Biochemist: The target is 4-oxalocrotonate tautomerase from Hyphomicrobiales, and the binder is a nanobody.

Target sequence: MSTNTQTTEKFIVIPYRKNRRNLTAAEMRPAQTEESAKRIAGLMAERFAGVVAYAVVVDEESGDMNEPRLLASYGEVPAAQED

Starting design: QVQLQESGGGLVQAGGSLRLSCAASGRTFSTYVMGWYRQAPGKEREFVATIFSPEFTIYADSVKGRFTISRDNAKNTVYLQMNSLKPEDTAVYYCAAADYLTYIFRPRGGRGFGYWGQGTQVTVSS

The predicted pose of the binder on its target:
């Protein structure tokens, strides 16, 4: 039996605002390509305290995302993993 | 801290429709990934739908074309419009929330969702 994985690579850009000591995400922006995500992140970095862009692989059967790949990071962003 | 409250469940005939709502309180709603899961008696909780943004939604195969997830950030509310309901859709439906990075790095089986509602019962009669 062959496995047919229903996965799709997606690109997302997450901007962050800073209020004194706290970083808060603003609304996430999806992008259609890796290059577009990087470009959007760079442009948004002029207006936000931080911006991060990721490529993720979405498992559409479970809604899970596989290991994210960092595309760009500008300014102040939260840690990418738990400590 | 975020608290989630589901509403809109009930009894409906097969082929009918229901709209579930999930009101979020506490934190800025627009910064969360929102999702719906369901659990039927004797079964494991299963994925139904996830929404990141209006342009980025994910649906389980069993509900594609029948269910629509949406959100209203002004009202801090996420919705699940359920059409063409079948008896197999009978379950307790749970709303869930996570921040973007938590969800991205810890997705397994809904474990990436840090906040859950108490559930609302949907019963679909044949």
């Amino acid at each position: 039996m062959s496995t047919n994985t229903q996965t799709t690579e997606k690109f997302i850009v997450i901007p962050y605002r800073k209020n004194r000591r706290n970083l808060t995400a603003a609304e996430m922006r999806p992008a259609q390509t890796e290059e577009s995500a990087k470009r959007i992140a760079g442009l948004m970095a002029e207006r936000f305290a931080g911006v991060v862009a990721y490529a993720v692989v979405v498992d559409e059967e479970s809604g899970d995302m596989n290991e994210p790949r960092l595309l760009a990071s500008y300014g102040e962003v939260p840690a990418a993993q738990e400590d | 801290q975020v608290q989630l409250q589901e509403s809109g469940g009930g009894l409906v005939q097969a082929g009918g429709s229901l709209r579930l709502s999930c009101a979020a309180s506490g934190r800025t709603f627009s910064t969360y990934v929102m999702g719906w899961y369901r659990q039927a008696p004797g079964k494991e909780r299963e994925f139904v739908a996830t929404i990141f943004s209006p342009e980025f939604t994910i649906y389980a195969d069993s509900v594609k074309g029948r269910f629509t997830i949406s959100r209203d950030n002004a009202k801090n509310t996420v919705y699940l419009q359920m059409n063409s309901l079948k008896p197999e859709d009978t379950a307790v439906y749970y709303c869930a929330a996570a921040d973007y990075l938590t969800y991205i790095f810890r997705p397994r089986g809904g474990r990436g969702f840090g906040y859950w509602g108490q559930g609302t019962q949907v019963t679909v009669s044949s």

How does this design sit on the target?

Structural biologist: Every structure and outcome here is a prediction, with no binding measurements behind it. Numbering runs sequentially along each chain, rather than by an antibody scheme.

In the binder's CDR2 loop, Phe52 and Phe56 rest against the target's Met28 and Met65. In CDR3, Tyr100 meets target Ile14, Ala25 and Met28, while Leu101, Ile104 and Phe105 cover a patch including target Tyr54, Val56, Pro68 and Pro78. Binder Tyr103 and Gly109 hydrogen-bond to target Gly63 and Asp64, respectively, and binder Lys64 and Arg106 form salt bridges with target Glu60 and Glu82.

Biochemist: What does glycine in place of Arg108 do in CDR3?

Structural biologist: Predicted binding is essentially unchanged, so the start remains the running best. Arginine only grazes target Asp64 and Asn66, whereas glycine's backbone hydrogen-bonds to Asp64. The long side chain appears dispensable.

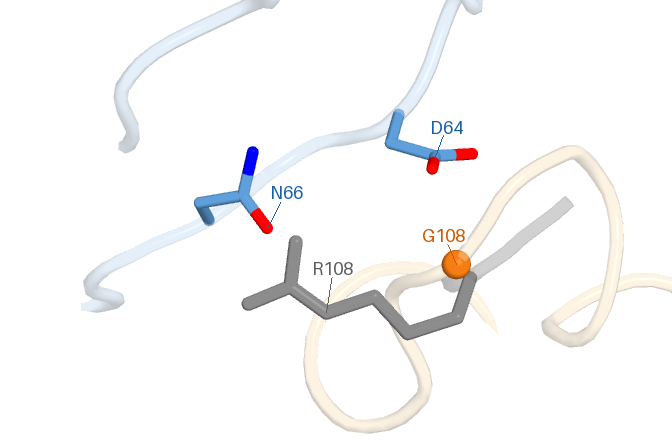
Glycine (orange) in place of Arg108 (gray), with target Asp64 and Asn66 in blue. Dashes in these pictures mark polar contacts in a single prediction; a bond that most other predictions lack is treated as absent in the text.

Biochemist: And phenylalanine in place of Leu101, in the same loop?

Structural biologist: Predicted affinity falls. Leucine touches target Tyr54 and Pro78, but phenylalanine keeps only Pro78, and neighboring binder Tyr100 loses target Ile14 and Ala25. The rigid ring probably disturbs the local fit.

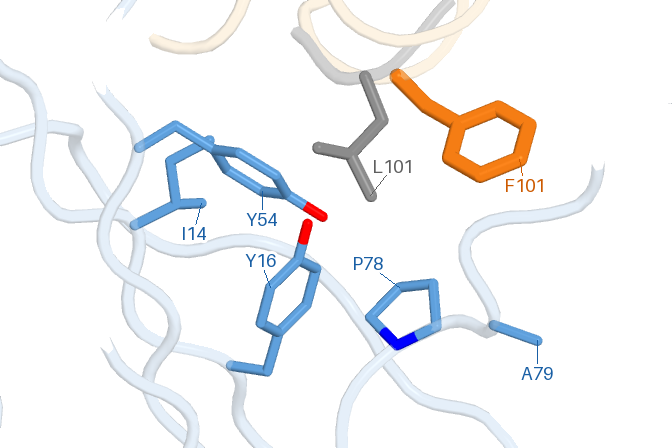
Phenylalanine in place of Leu101, with target Ile14, Tyr54 and Pro78.

Biochemist: What about leucine in place of Phe105, also in CDR3?

Structural biologist: Predicted affinity stays about level, and the substitution is not kept. Both side chains contact target Tyr54, Pro68 and Ala80, suggesting that this patch accepts a hydrophobic partner without a ring.

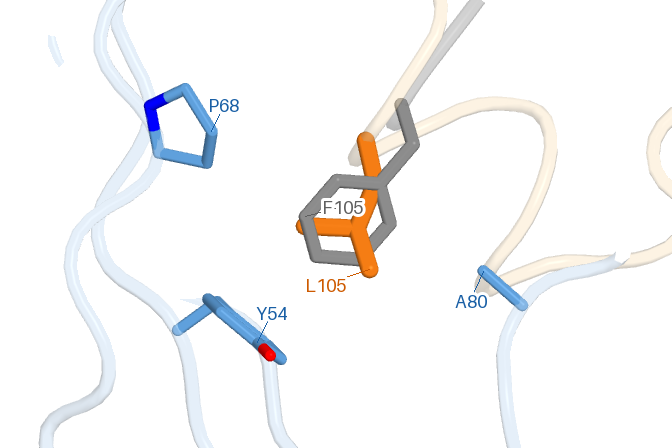
Leucine in place of Phe105, with target Tyr54, Pro68 and Ala80.

Biochemist: How does proline in place of CDR3's Thr102 fare?

Structural biologist: This variant is predicted to bind more weakly. Neither residue touches the target consistently, but the binder shifts, losing contacts such as that between its Leu101 and target Tyr54. Proline restricts the backbone and may reshape the loop.

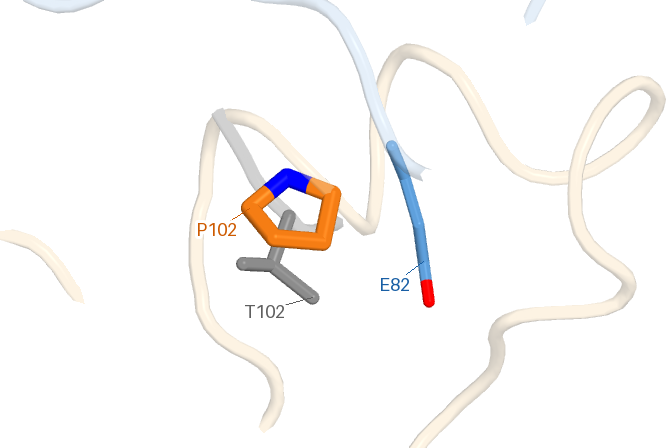
Proline in place of Thr102, with target Glu82.

Biochemist: Suppose CDR3 has histidine in place of Tyr100 and aspartate in place of Leu101?

Structural biologist: Predicted binding is reduced. Histidine keeps target Met28 but trades Ile14 and Ala25 for Glu27. Aspartate gives up target Tyr54 and Pro78, merely brushing Tyr16 and Ala25. Lost hydrophobic packing is a plausible cause, though the two effects cannot be separated.

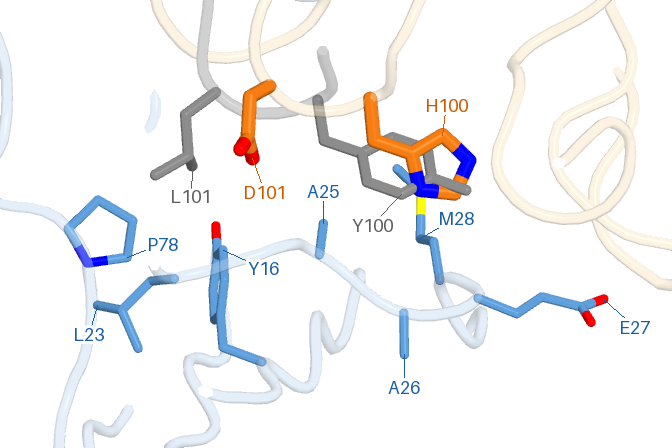
Histidine and aspartate in place of Tyr100 and Leu101, with target Tyr16, Ala25, Glu27, Met28 and Pro78.

Biochemist: In CDR2, what happens with lysine in place of Phe52?

Structural biologist: Predicted affinity falls sharply. Phenylalanine lies against target Met28 and Met65, while the lysine variant cannot be placed reliably. I infer that a charge is poorly tolerated beside those nonpolar side chains.

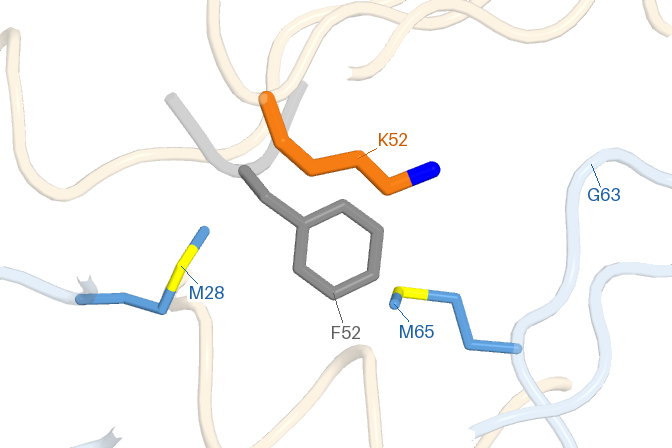
Lysine in place of Phe52, with target Met28, Gly63 and Met65.

Biochemist: And asparagine in place of Thr31, in CDR1?

Structural biologist: Predicted binding is much the same, so threonine stays. Asparagine retains the contact with target Ala25 and adds Thr24, to no evident benefit.

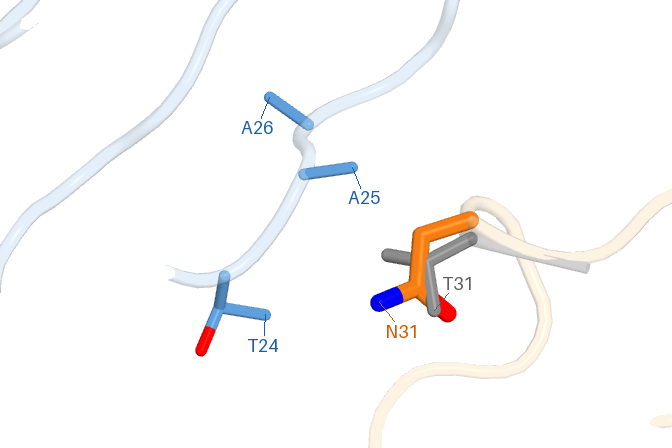
Asparagine in place of Thr31, with target Thr24, Ala25 and Ala26.

Biochemist: What about arginine in place of Phe56 in CDR2, with leucine in place of Pro107 in CDR3?

Structural biologist: Predicted affinity is far lower. Phe56 normally covers target Lys10, Ile12, Met28 and Met65, and Pro107 meets target Asp64 and Met65. The variant's position is too uncertain to assign contacts. Arginine may suit neither the hydrophobic surface nor the positive Lys10, but leucine could contribute too.

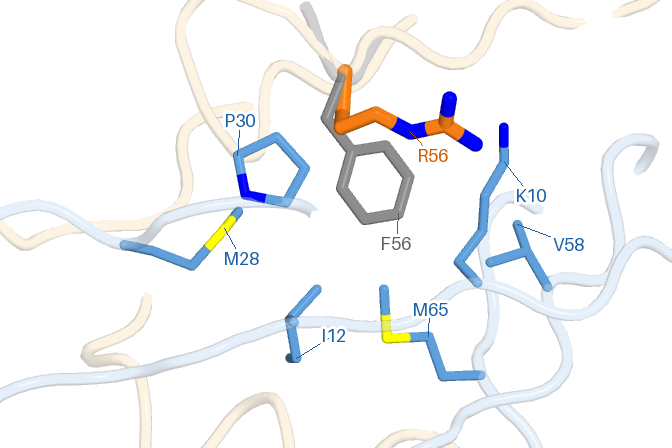
Arginine in place of Phe56, overlaid on the earlier design's pose, with target Lys10, Ile12, Met28 and Met65.

Biochemist: What does leucine in place of Phe52 do?

Structural biologist: It is predicted to bind more tightly, and this variant becomes the running best. Leucine touches the same target residues, Met28 and Met65, so the contacts alone do not explain the gain. A smaller side chain that remains nonpolar may fit the methionines more comfortably.

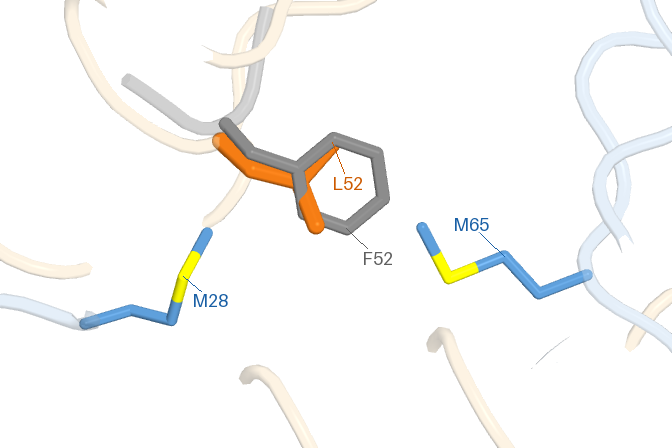
Leucine in place of Phe52, with target Met28 and Met65.

Biochemist: With Leu52 carried forward, what about isoleucine in place of Phe56 and asparagine in place of Tyr59, both in CDR2?

Structural biologist: Predicted affinity decreases. Isoleucine keeps target Lys10 and picks up Pro30, but loses Ile12, Met28, Val58 and Met65. Either residue at binder position 59 only skims target Glu60. Losing the ring's broad coverage seems the likelier cause, although no variant isolates it.

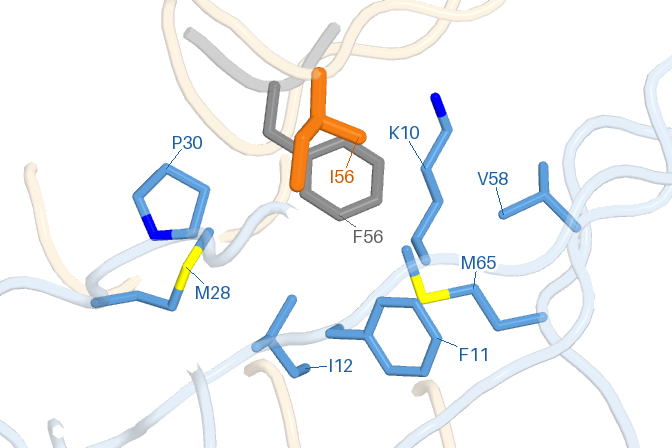
Isoleucine in place of Phe56, with target Lys10, Ile12, Met28, Pro30, Val58 and Met65.

Biochemist: And leucine in place of Tyr100?

Structural biologist: Predicted binding is reduced. Leucine holds target Ile14 and Met28 and exchanges Ala25 for Ile12. Polar contacts appear elsewhere, but binder Phe56 loses target Met28, and binder Gly109 loses its hydrogen bond. Tyrosine's ring may help seat the surrounding interface.

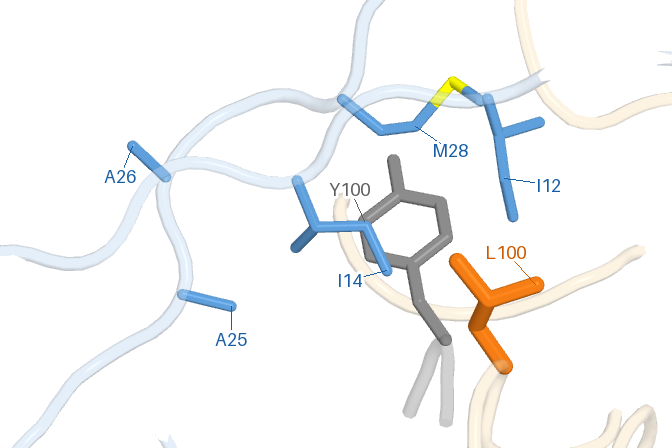
Leucine in place of Tyr100, with target Ile12, Ile14, Ala25 and Met28.

Biochemist: How about methionine in place of Leu101?

Structural biologist: Predicted affinity hardly moves, and leucine stays. Methionine preserves the contacts with target Tyr54 and Pro78, probably because its flexible, nonpolar chain can occupy a similar space.

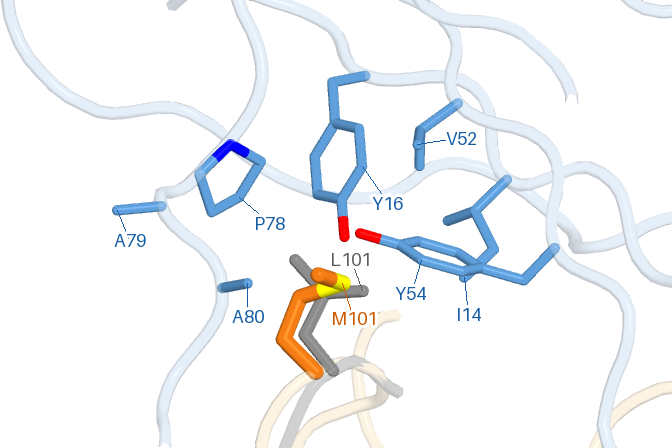
Methionine in place of Leu101, with target Tyr54 and Pro78.

Biochemist: What follows from aspartate in place of Phe56, plus glutamate in place of CDR3's Gly109?

Structural biologist: The variant is predicted to bind far more weakly, and no dependable arrangement emerges. In the running best, Phe56 covers a largely hydrophobic patch and Gly109's backbone bonds to target Asp64. Burying one carboxylate or bringing the other near Asp64 could each be costly.

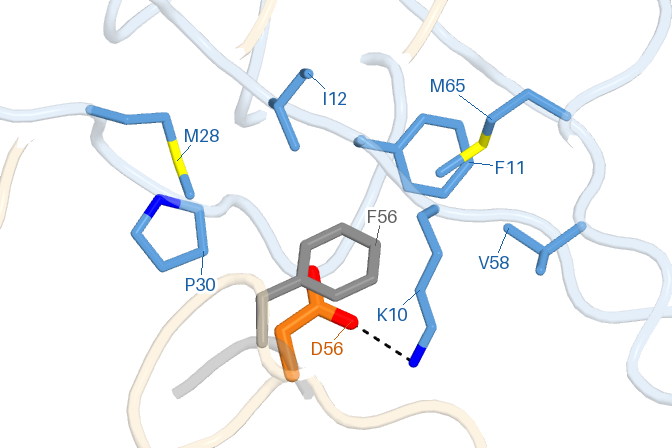
Aspartate in place of Phe56, with target Lys10, Ile12, Met28, Val58 and Met65.

Biochemist: And valine in place of Phe29, in CDR1?

Structural biologist: Predicted affinity rises, so Val29 joins Leu52 in the running best. Neither phenylalanine nor valine makes a lasting target contact here, but binder Arg71, in the framework, gains a salt bridge to target Glu27. The effect may be indirect, through how the loop settles.

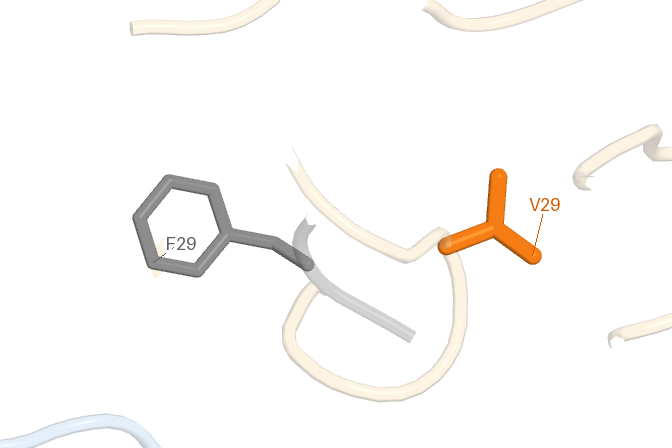
Valine in place of Phe29, with the old binder overlaid on the new pose and no target residue near enough to draw.

Biochemist: What does tryptophan in place of Leu101 do?

Structural biologist: Predicted binding is greatly reduced. Tryptophan keeps target Tyr54 and Pro78 and adds Ala79 and Ala80, so its contacts do not account for the loss. Taken with phenylalanine and methionine, it suggests that this site accommodates bulky rings poorly.

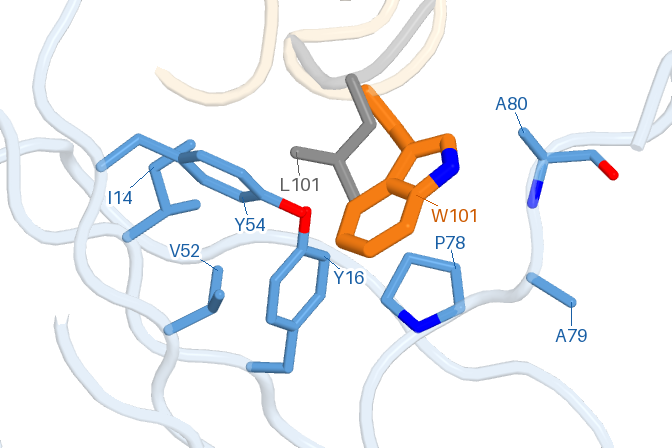
Tryptophan in place of Leu101, with target Tyr54, Pro78, Ala79 and Ala80.

Biochemist: What about lysine in place of Arg106 and asparagine in place of Pro107, in CDR3?

Structural biologist: Predicted binding is improved, and both enter the running best. Arginine rests against target Glu82, while lysine reaches Gln81 as well. Asparagine replaces proline's packing against target Asp64 and Met65 with a hydrogen bond to Asp64. Both seem suited to these polar partners, but neither can take the credit alone.

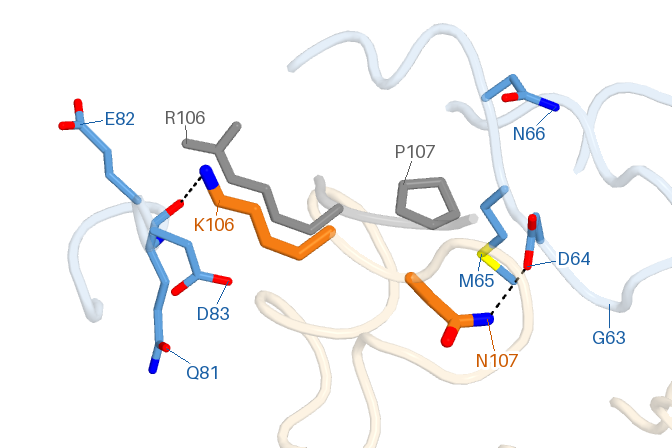
Lysine and asparagine in place of Arg106 and Pro107, with target Asp64, Met65, Gln81 and Glu82.

Biochemist: And methionine in place of Tyr100, with tyrosine in place of Arg108?

Structural biologist: Predicted affinity is lower. Methionine retains target Ile14 and Met28 but loses Ala25, while binder position 108 still scarcely reaches target Asp64. The earlier leucine variant points toward the loss of Tyr100 as the cause, without settling it.

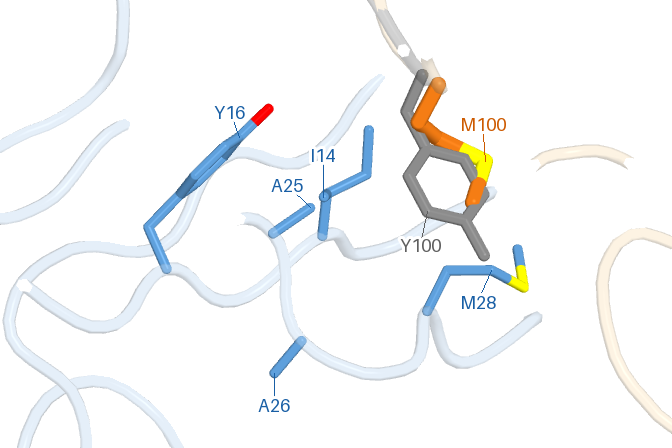
Methionine in place of Tyr100, with target Ile14, Ala25 and Met28.

Biochemist: How does arginine in place of Ser53 fare in CDR2?

Structural biologist: Predicted binding is about unchanged, so serine stays. Serine touches target Met28. Arginine keeps that contact, hydrogen-bonds to its backbone, reaches target Pro30 and forms a salt bridge with target Glu27. The cost of immobilizing arginine and stripping away its water may offset those additions.

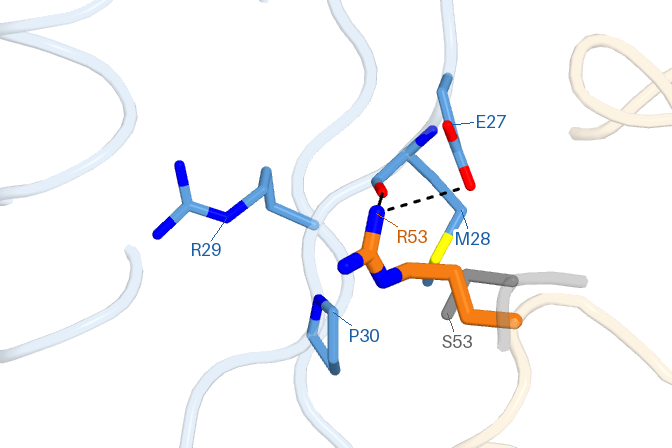
Arginine in place of Ser53, with target Glu27, Met28 and Pro30.

Biochemist: And glutamine in place of Tyr103, in CDR3?

Structural biologist: Predicted affinity decreases. Glutamine still touches target Met65 but lacks tyrosine's hydrogen bond to the backbone of target Gly63. Binder Ser53 and Phe56 also lose target Met28 and Met65, respectively. The ring probably holds a hydrogen-bonding group in position while supporting nearby packing.

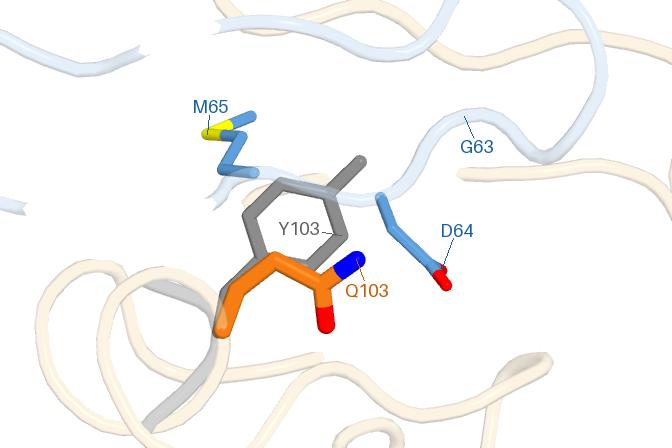
Glutamine in place of Tyr103, with target Gly63, Asp64 and Met65.

Biochemist: Which design is best overall?

Structural biologist: The one carrying Val29, Leu52, Lys106 and Asn107. It is predicted to bind far more tightly than the start, and its interface is modelled with confidence.

Final design: QVQLQESGGGLVQAGGSLRLSCAASGRTVSTYVMGWYRQAPGKEREFVATILSPEFTIYADSVKGRFTISRDNAKNTVYLQMNSLKPEDTAVYYCAAADYLTYIFKNRGGRGFGYWGQGTQVTVSS

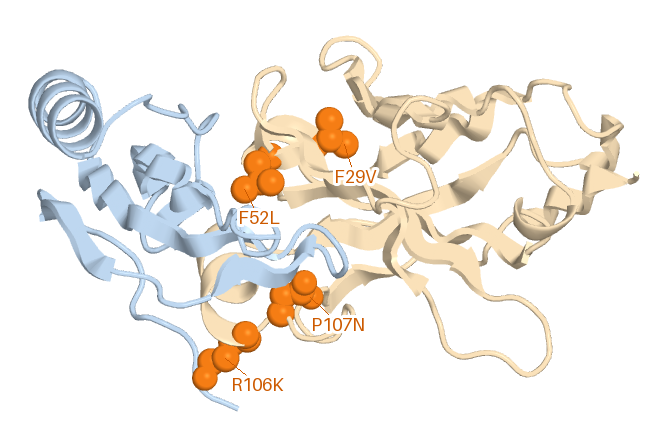
The final complex, with the target pale blue, the binder pale orange and side chains that differ from the start as orange spheres.

Biochemist: So what does this target want from a binder?

Structural biologist: The predictions favor well-fitted hydrophobic cover over target Ile12, Ile14, Met28 and Met65. On the binder, that means leucine at 52, tyrosine at 100, a hydrogen-bonding tyrosine at 103 and probably phenylalanine at 56, though that position changes only in paired substitutions. Against target Tyr54 and Pro78, binder position 101 suits leucine or methionine, while nearby 105 accepts phenylalanine or leucine.

Around that core, they favor binder Lys106 and Asn107 together, facing target Gln81, Glu82 and Asp64, and valine at binder position 29, outside the contact surface. They argue against lysine at 52, large rings at 101, proline at 102 and probably charges at 56 or 101. Extra contacts alone, as at binder positions 31 and 53, need not raise predicted affinity.